Target, a bacterial shikimate kinase: MRGTWSMSVPSDGRNVVLTGFMGTGKSTVGKLLARRLGYRFSDLDALIVERAGISINEIFERYGEQRFRELETEAIRSLGGVSGRVVATGGGAVIAPRNRVLLREAGLVVNLTASLEVILSRLKGDRERPLLKSNNTPEALAALMTARENAYADADLRIDTAGKSVEDVVTEIATFVREHQ

Starting design, a 70-residue minibinder: SEEDEKEVQALFDALEAWVKKGDEEKFLETIKKTKSERVKNKATIAYYEYKDDGGKKPEEAQVIIADALD

Folding the sequences together gives this model.
């Protein structure tokens, strides 16, 4: 099967970690990428629950936010002992520098970007409903994106999703993964 | 999914009530009614972060909840 050899990645190859703001397609891209590679898809929050054996609500109620952040870091660290995973992270997981170090040790970190316009459209839901407090939500969202830029830039690959299909993005990542095994 | 989008919108409505009227309990009740595990997880994280920050960054809570649709 000569035509498939260049696109094949072992099912036990290097993990792929997807980072980015909401609206960048992390889960959609991640699921298709995992299928393409023969990898298992995981959401980081679901991994925290699986490892802790209790719900996120129970973690916060019993032990507080500090414990949740410790369990988040432990879940990230656990990825270093496995392979063949595509992991979608929430936007906050990358804030702590320690988490970024562990993510890079766990696999290839791919950051997906989208424009402020795309993110705002995803948050509106109802086009007549403003974001919560006031009409200054675009400014607040832009400030949040700016504040996280350094954390997101700490990646092995960055992909601007603008003007690309999900399949195009998946193909770019799959090519990168093959080249960096 | 369409169901997840409906649950996220319900949480946005409940968050707005919390922000504008202080109705924290309505937000918690909405989390309890949420059936999607992914949506419930994101909403729970958003609740505690918003509460622990003193209610100062509602747009961050909204972004965390919306990440369930990503």
């Amino acid at each position: 099967m000569r035509g498939t050899w260049s696109m094949s990645v072992p099912s036990d190859g290097r993990n792929v970690v997807l980072t980015g703001f909401m609206g960048t397609g992390k889960s959609t891209v991640g699921k298709l990428l995992a299928r393409r590679l023969g990898y298992r898809f995981s959401d980081l929050d679901a991994l925290i629950v699986e490892r802790a054996g209790i719900s996120i609500n129970e973690i916060f109620e019993r032990y507080g936010e500090q414990r949740f952040r410790e369990l988040e870091t432990e879940a990230i660290r656990s990825l270093g002992g496995v392979s063949g995973r595509v992991v979608a992270t929430g936007g906050g997981a990358v804030i702590a520098p320690r988490n970024r170090v562990l993510l890079r040790e766990a696999g290839l970190v791919v950051n997906l970007t989208a424009s402020l316009e795309v993110i705002l459209s995803r948050l509106k839901g109802d086009r007549e409903r403003p974001l919560l407090k006031s009409n200054n939500t675009p400014e607040a969202l832009a400030a949040l994106m700016t504040a996280r830029e350094n954390a997101y830039a700490d990646a092995d690959l960055r992909i601007d999703t603008a003007g690309k299909s999900v399949e195009d993005v998946v193909t770019e990542i799959a090519t990168f993964v093959r080249e960096h095994q | 999914s369409e169901e997840d989008e409906k649950e996220v919108q319900a949480l946005f409505d409940a968050l707005e009530a919390w922000v504008k009227k202080g109705d924290e309990e309505k937000f918690l009740e909405t989390i309890k009614k949420t059936k999607s595990e992914r949506v419930k997880n994101k909403a729970t994280i958003a609740y505690y972060e918003y509460k622990d920050d003193g209610g100062k960054k509602p747009e961050e809570a909204q972004v965390i909840i919306a990440d369930a649709l990503d």

The site had three main parts. Binder helix 3 lay across target D43 and D45 and a hydrophobic patch of I56, F60 and F68, bordered by E65 and R69. Helix 4 and the binder's tail met target F21 to T28 and the helix carrying L144. Helix 1 faced the target stretch from R129 to L132.

All structures, and all verdicts on whether a swap raised, lowered or preserved binding, were computed rather than measured. Each step was compared with the parent sequence, meaning the best design up to that point.

## Step 1: D67H

Predicted affinity (D67H): a large decline from the parent sequence. Binder D67, on helix 4, had formed a salt bridge with target K26 and rested against M22. The variant could not be placed reliably, so the lost negative charge was only a plausible cause.

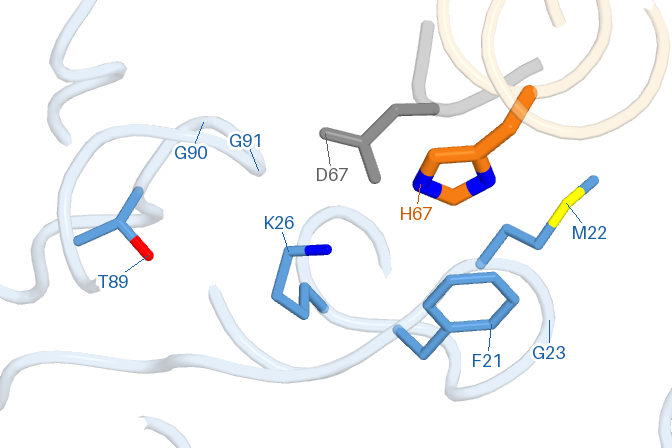
D67H near target M22, K26 and G91, with the old side chain gray, the new one orange and target residues blue. Only one of the repeated predictions is pictured each time, with dashes for its possible hydrogen bonds; the text goes by what most predictions agree on, which may be fewer bonds.

## Step 2: K42V

K42V probably left the modelled binder holding the target less tightly. The helix 3 lysine had paired with target D45, which the short, neutral valine hardly reached. This acidic spot appeared to need a positive partner.

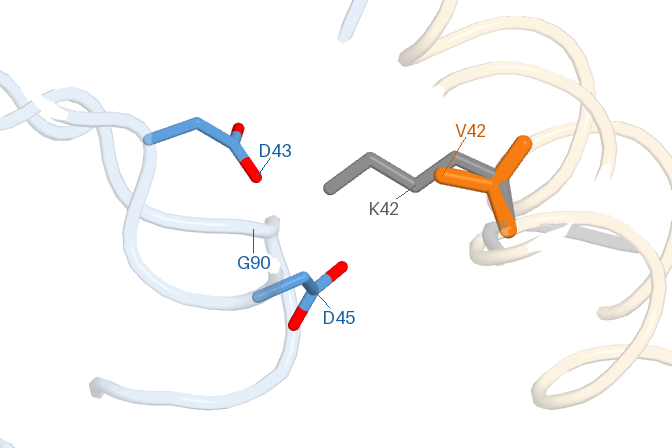
K42V beside target D43, D45 and G90.

## Step 3: D13E

With D13E, the binder was predicted to rank alongside the parent sequence, which was retained. This helix 1 position traded a salt bridge to target R129 for contact with P130. Binder E5 paired with target R129 instead, perhaps compensating.

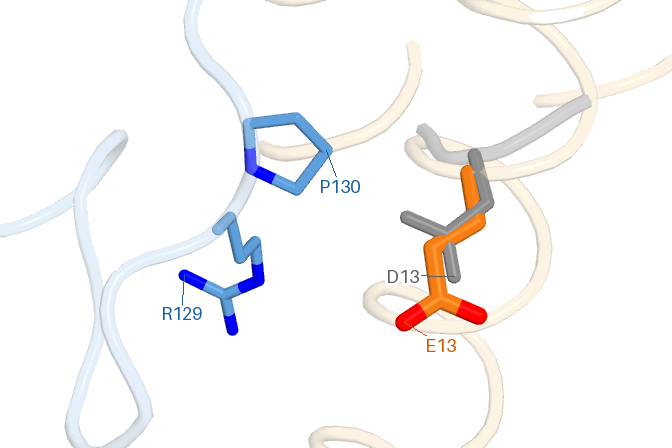
D13E next to target R129 and P130.

## Step 4: K42N

Computed affinity (K42N): a steep drop from the parent sequence. Asparagine only grazed target D45, and the salt bridge disappeared again, suggesting that polarity could not replace lysine's charge and reach. The contacts did not explain why it fared worse than valine.

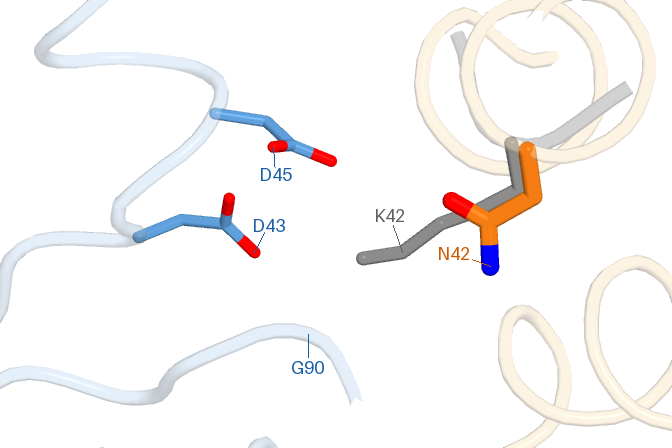
K42N facing target D43, D45 and G90.

## Step 5: I64R

I64R probably tightened binding in the model, and it was carried forward. On helix 4, isoleucine had made no consistent target contact, whereas arginine lay against target L144, despite the nearby positive charge of R148.

The binder also shifted: helix 3 gained packing against target D45, E65 and R69, helix 1 let go of target L132, and binder R38 lost its hydrogen bond to target S27. The benefit may have come from this reseating as much as from the new contact.

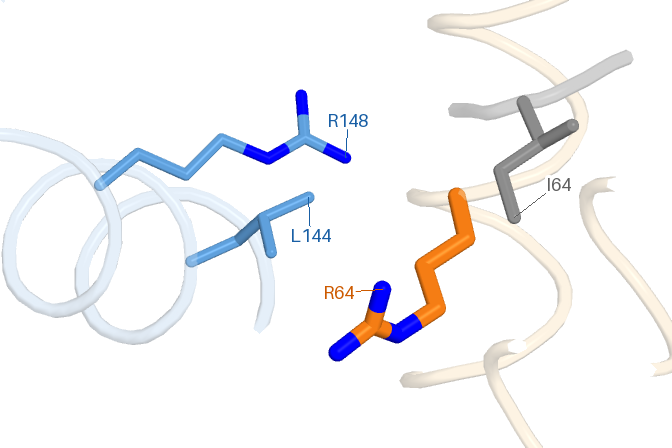
I64R with target L144 and R148.

## Step 6: D52N+A66G

With D52N+A66G, the binder was expected to rank above the parent sequence, and both swaps were kept. On helix 3, D52 had sat against target E65, acid beside acid, while neutral N52 hydrogen-bonded to it. On helix 4, G66 gave up most of alanine's contact with target M22. Relief of repulsion was a reasonable explanation, but neither swap was tested alone.

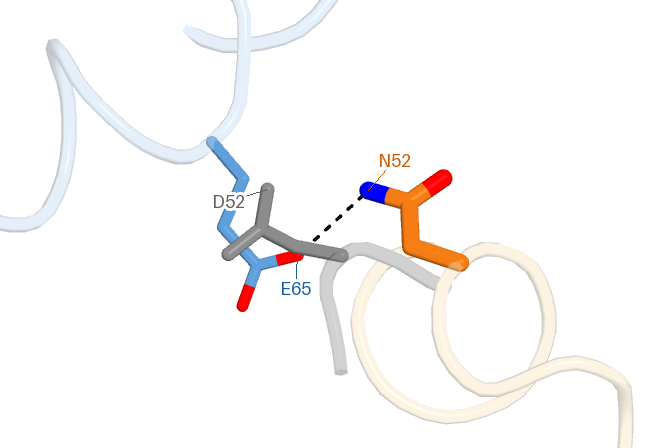
D52N beside target E65, with the old binder overlaid on the new pose.

## Step 7: Q62L

Modelled affinity (Q62L): a large fall from the parent sequence. The helix 4 glutamine had only brushed target L131 and L132, and leucine settled against L131. That hydrophobic pairing looked suitable, so the contacts left the loss unexplained.

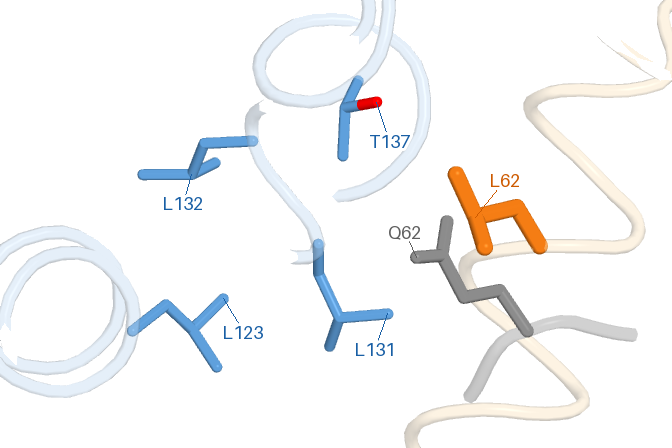
Q62L among target L123, L131 and L132.

## Step 8: D70S

D70S probably left the binder far more weakly bound, by the prediction. The terminal D70 had hydrogen-bonded to the backbone of target G23, T24 and G25, paired with K26, and held T28 through its own backbone. Serine kept only a contact with target M22, and the binder moved. Glycine-rich loops of this kind cradle phosphate, so a carboxylate likely suited this one far better than a hydroxyl.

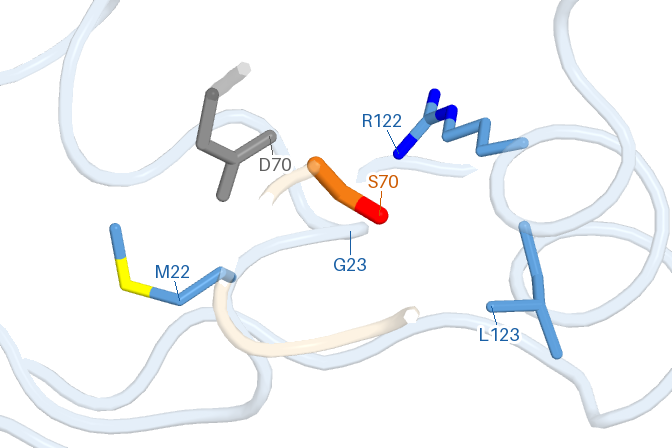
D70S near target M22, G23 and R122, with the old binder superposed on the new pose.

## Step 9: F12W

With F12W, the binder's predicted rank fell below the parent sequence. On helix 1, phenylalanine had leaned on target L131, but tryptophan lay against R129 instead. The larger ring may not have fitted the original hydrophobic contact.

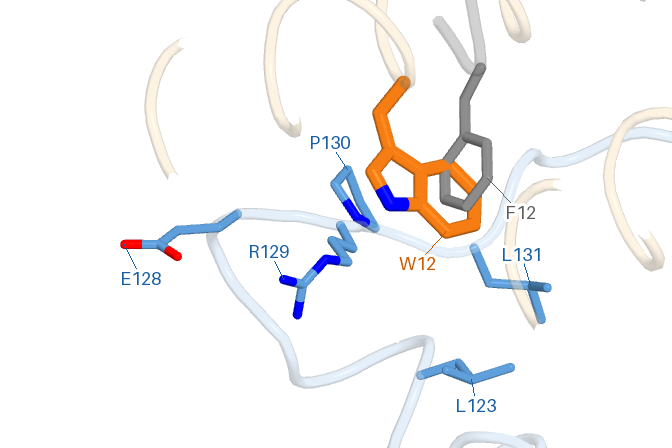
F12W by target R129, P130 and L131.

## Step 10: I45H

Expected affinity (I45H): a sharp decline from the parent sequence. Binder I45, on helix 3, had nestled against target D45, I56 and F68. Histidine kept target F68 and reached F60, but lost the other two. A flat, polar ring was presumably a poor match for this largely hydrophobic patch.

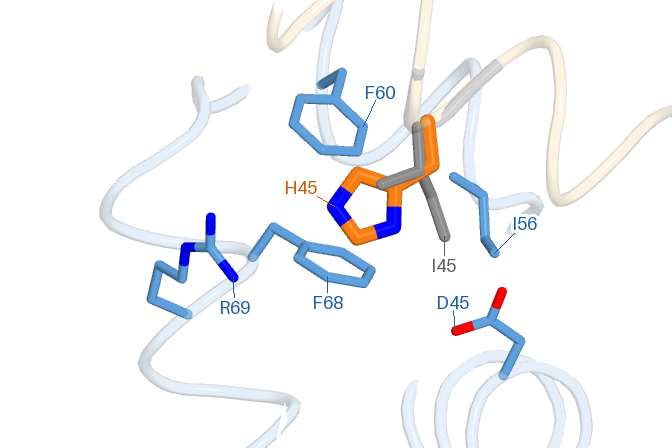
I45H amid target D45, I56, F60 and F68.

## Step 11: N41W+Y48L

N41W+Y48L probably weakened the modelled binding greatly. On helix 3, N41 had touched target I56, while Y48 had hydrogen-bonded to target N57 and lain against F60. No dependable pose emerged for the variant. Tryptophan's bulk, the loss of tyrosine's ring and hydroxyl, or both could have been responsible.

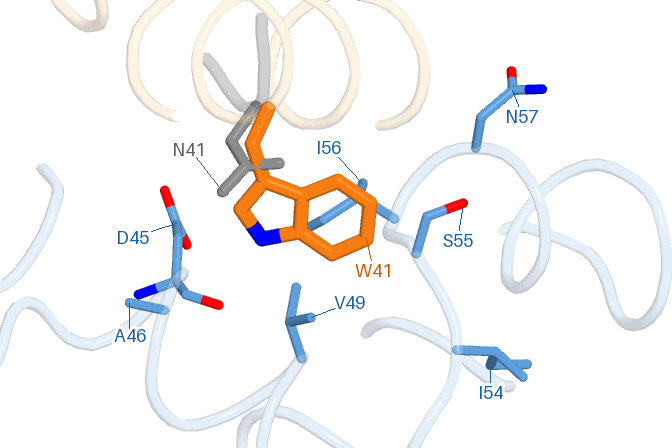
N41W near target V49, I56 and N57, with the variant placed on the earlier design's pose.

## Step 12: E49F

With E49F, the binder was predicted to outrank the parent sequence, and the swap was adopted. The helix 3 glutamate had formed a salt bridge with target R69 but sat close to acidic E65. Phenylalanine fitted against target F60, E65, F68 and R69, and binder L69 gained contact with target L123. Broader packing and less repulsion apparently outweighed the lost bridge.

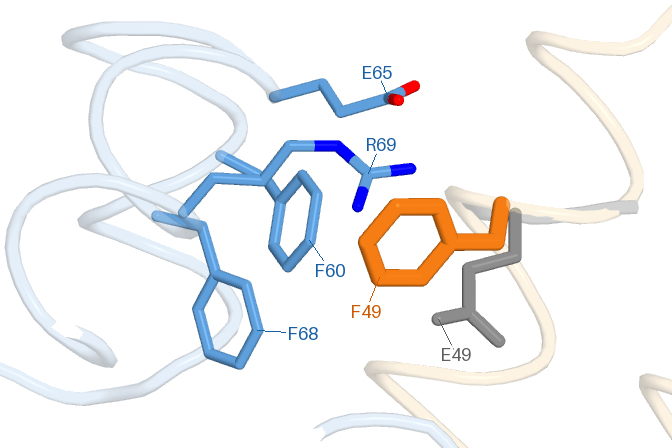
E49F among target F60, E65, F68 and R69.

## Step 13: D67F

Predicted affinity (D67F): a large drop from the parent sequence. Aspartate had engaged target K26 and the backbone of G91. Phenylalanine instead met target F21, I119, L123 and L141, the binder shifted, and its Y48 lost hold of target N57. As with histidine, losing the carboxylate seemed costly, even with new hydrophobic contacts.

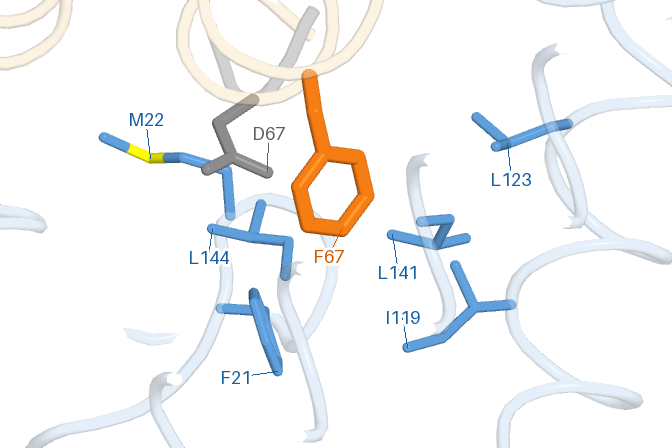
D67F with target F21, I119, L123 and L141, the old binder overlaid on the new pose.

## Step 14: Q62L

This time, Q62L probably left the modelled binder bound about as tightly, and it was not kept. Contact moved from target L132 to L131, while binder Q9 and F12 picked up target R129. The parent sequence differed from that of step 7 only by E49F, so context may have mattered, though the contacts gave no clear reason.

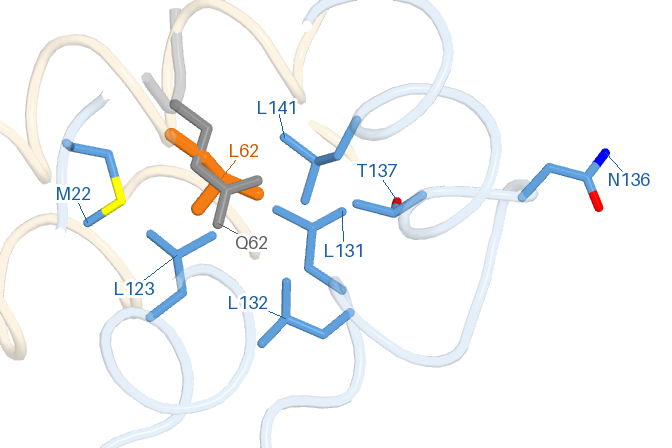
Q62L near target L123, L131 and L132.

## Step 15: K42R+E60D

With K42R+E60D, the binder's computed rank was about level with the parent sequence, which stayed in place. Binder R42 preserved lysine's salt bridges to target D43 and D45. On helix 4, D60 exchanged contact with target L144 for a salt bridge to R148. Both swaps conserved charge, and they may have been individually neutral or offset each other.

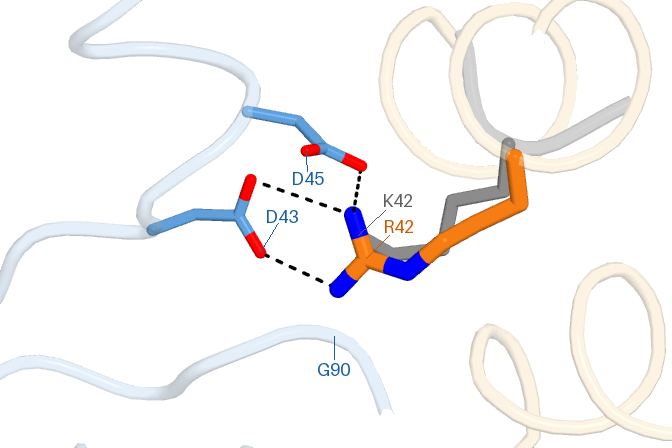
K42R opposite target D43, D45 and G90.

## The best design and the target's preferences

The best design carried E49F+D52N+I64R+A66G and ranked far above the start in predicted binding. Its interface was modelled with confidence, although R64 was no longer among the steady contacts.

Final sequence: SEEDEKEVQALFDALEAWVKKGDEEKFLETIKKTKSERVKNKATIAYYFYKNDGGKKPEEAQVRIGDALD

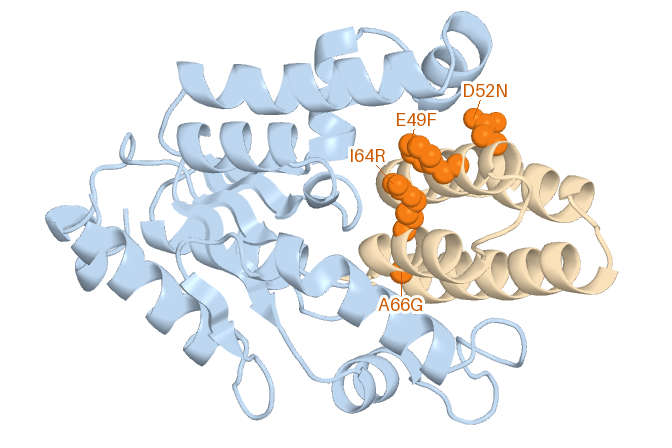
The final complex, with the target pale blue, the binder pale orange and side chains that differ from the start as orange spheres.

The predictions favored two acidic anchors, binder D67 and D70, at target K26 and its loop. They also favored a long, positive side chain at binder position 42, facing target D43 and D45. Every swap that removed one of these charges lowered predicted binding.

On helix 3, they favored hydrophobic I45 and aromatic F49 against the target patch of I56, F60 and F68. Binder N41 and Y48 were best left in place, though they were only changed together. Near target E65, neutral side chains appeared preferable to acids, with the evidence firmer at binder position 49 than at 52. Elsewhere, arginine was preferred to isoleucine at binder position 64, and position 13 accepted either acid.

The predictions argued against histidine at binder position 45, tryptophan at 12 and leucine at 62, which never helped, and against trading a charged anchor for hydrophobic contact.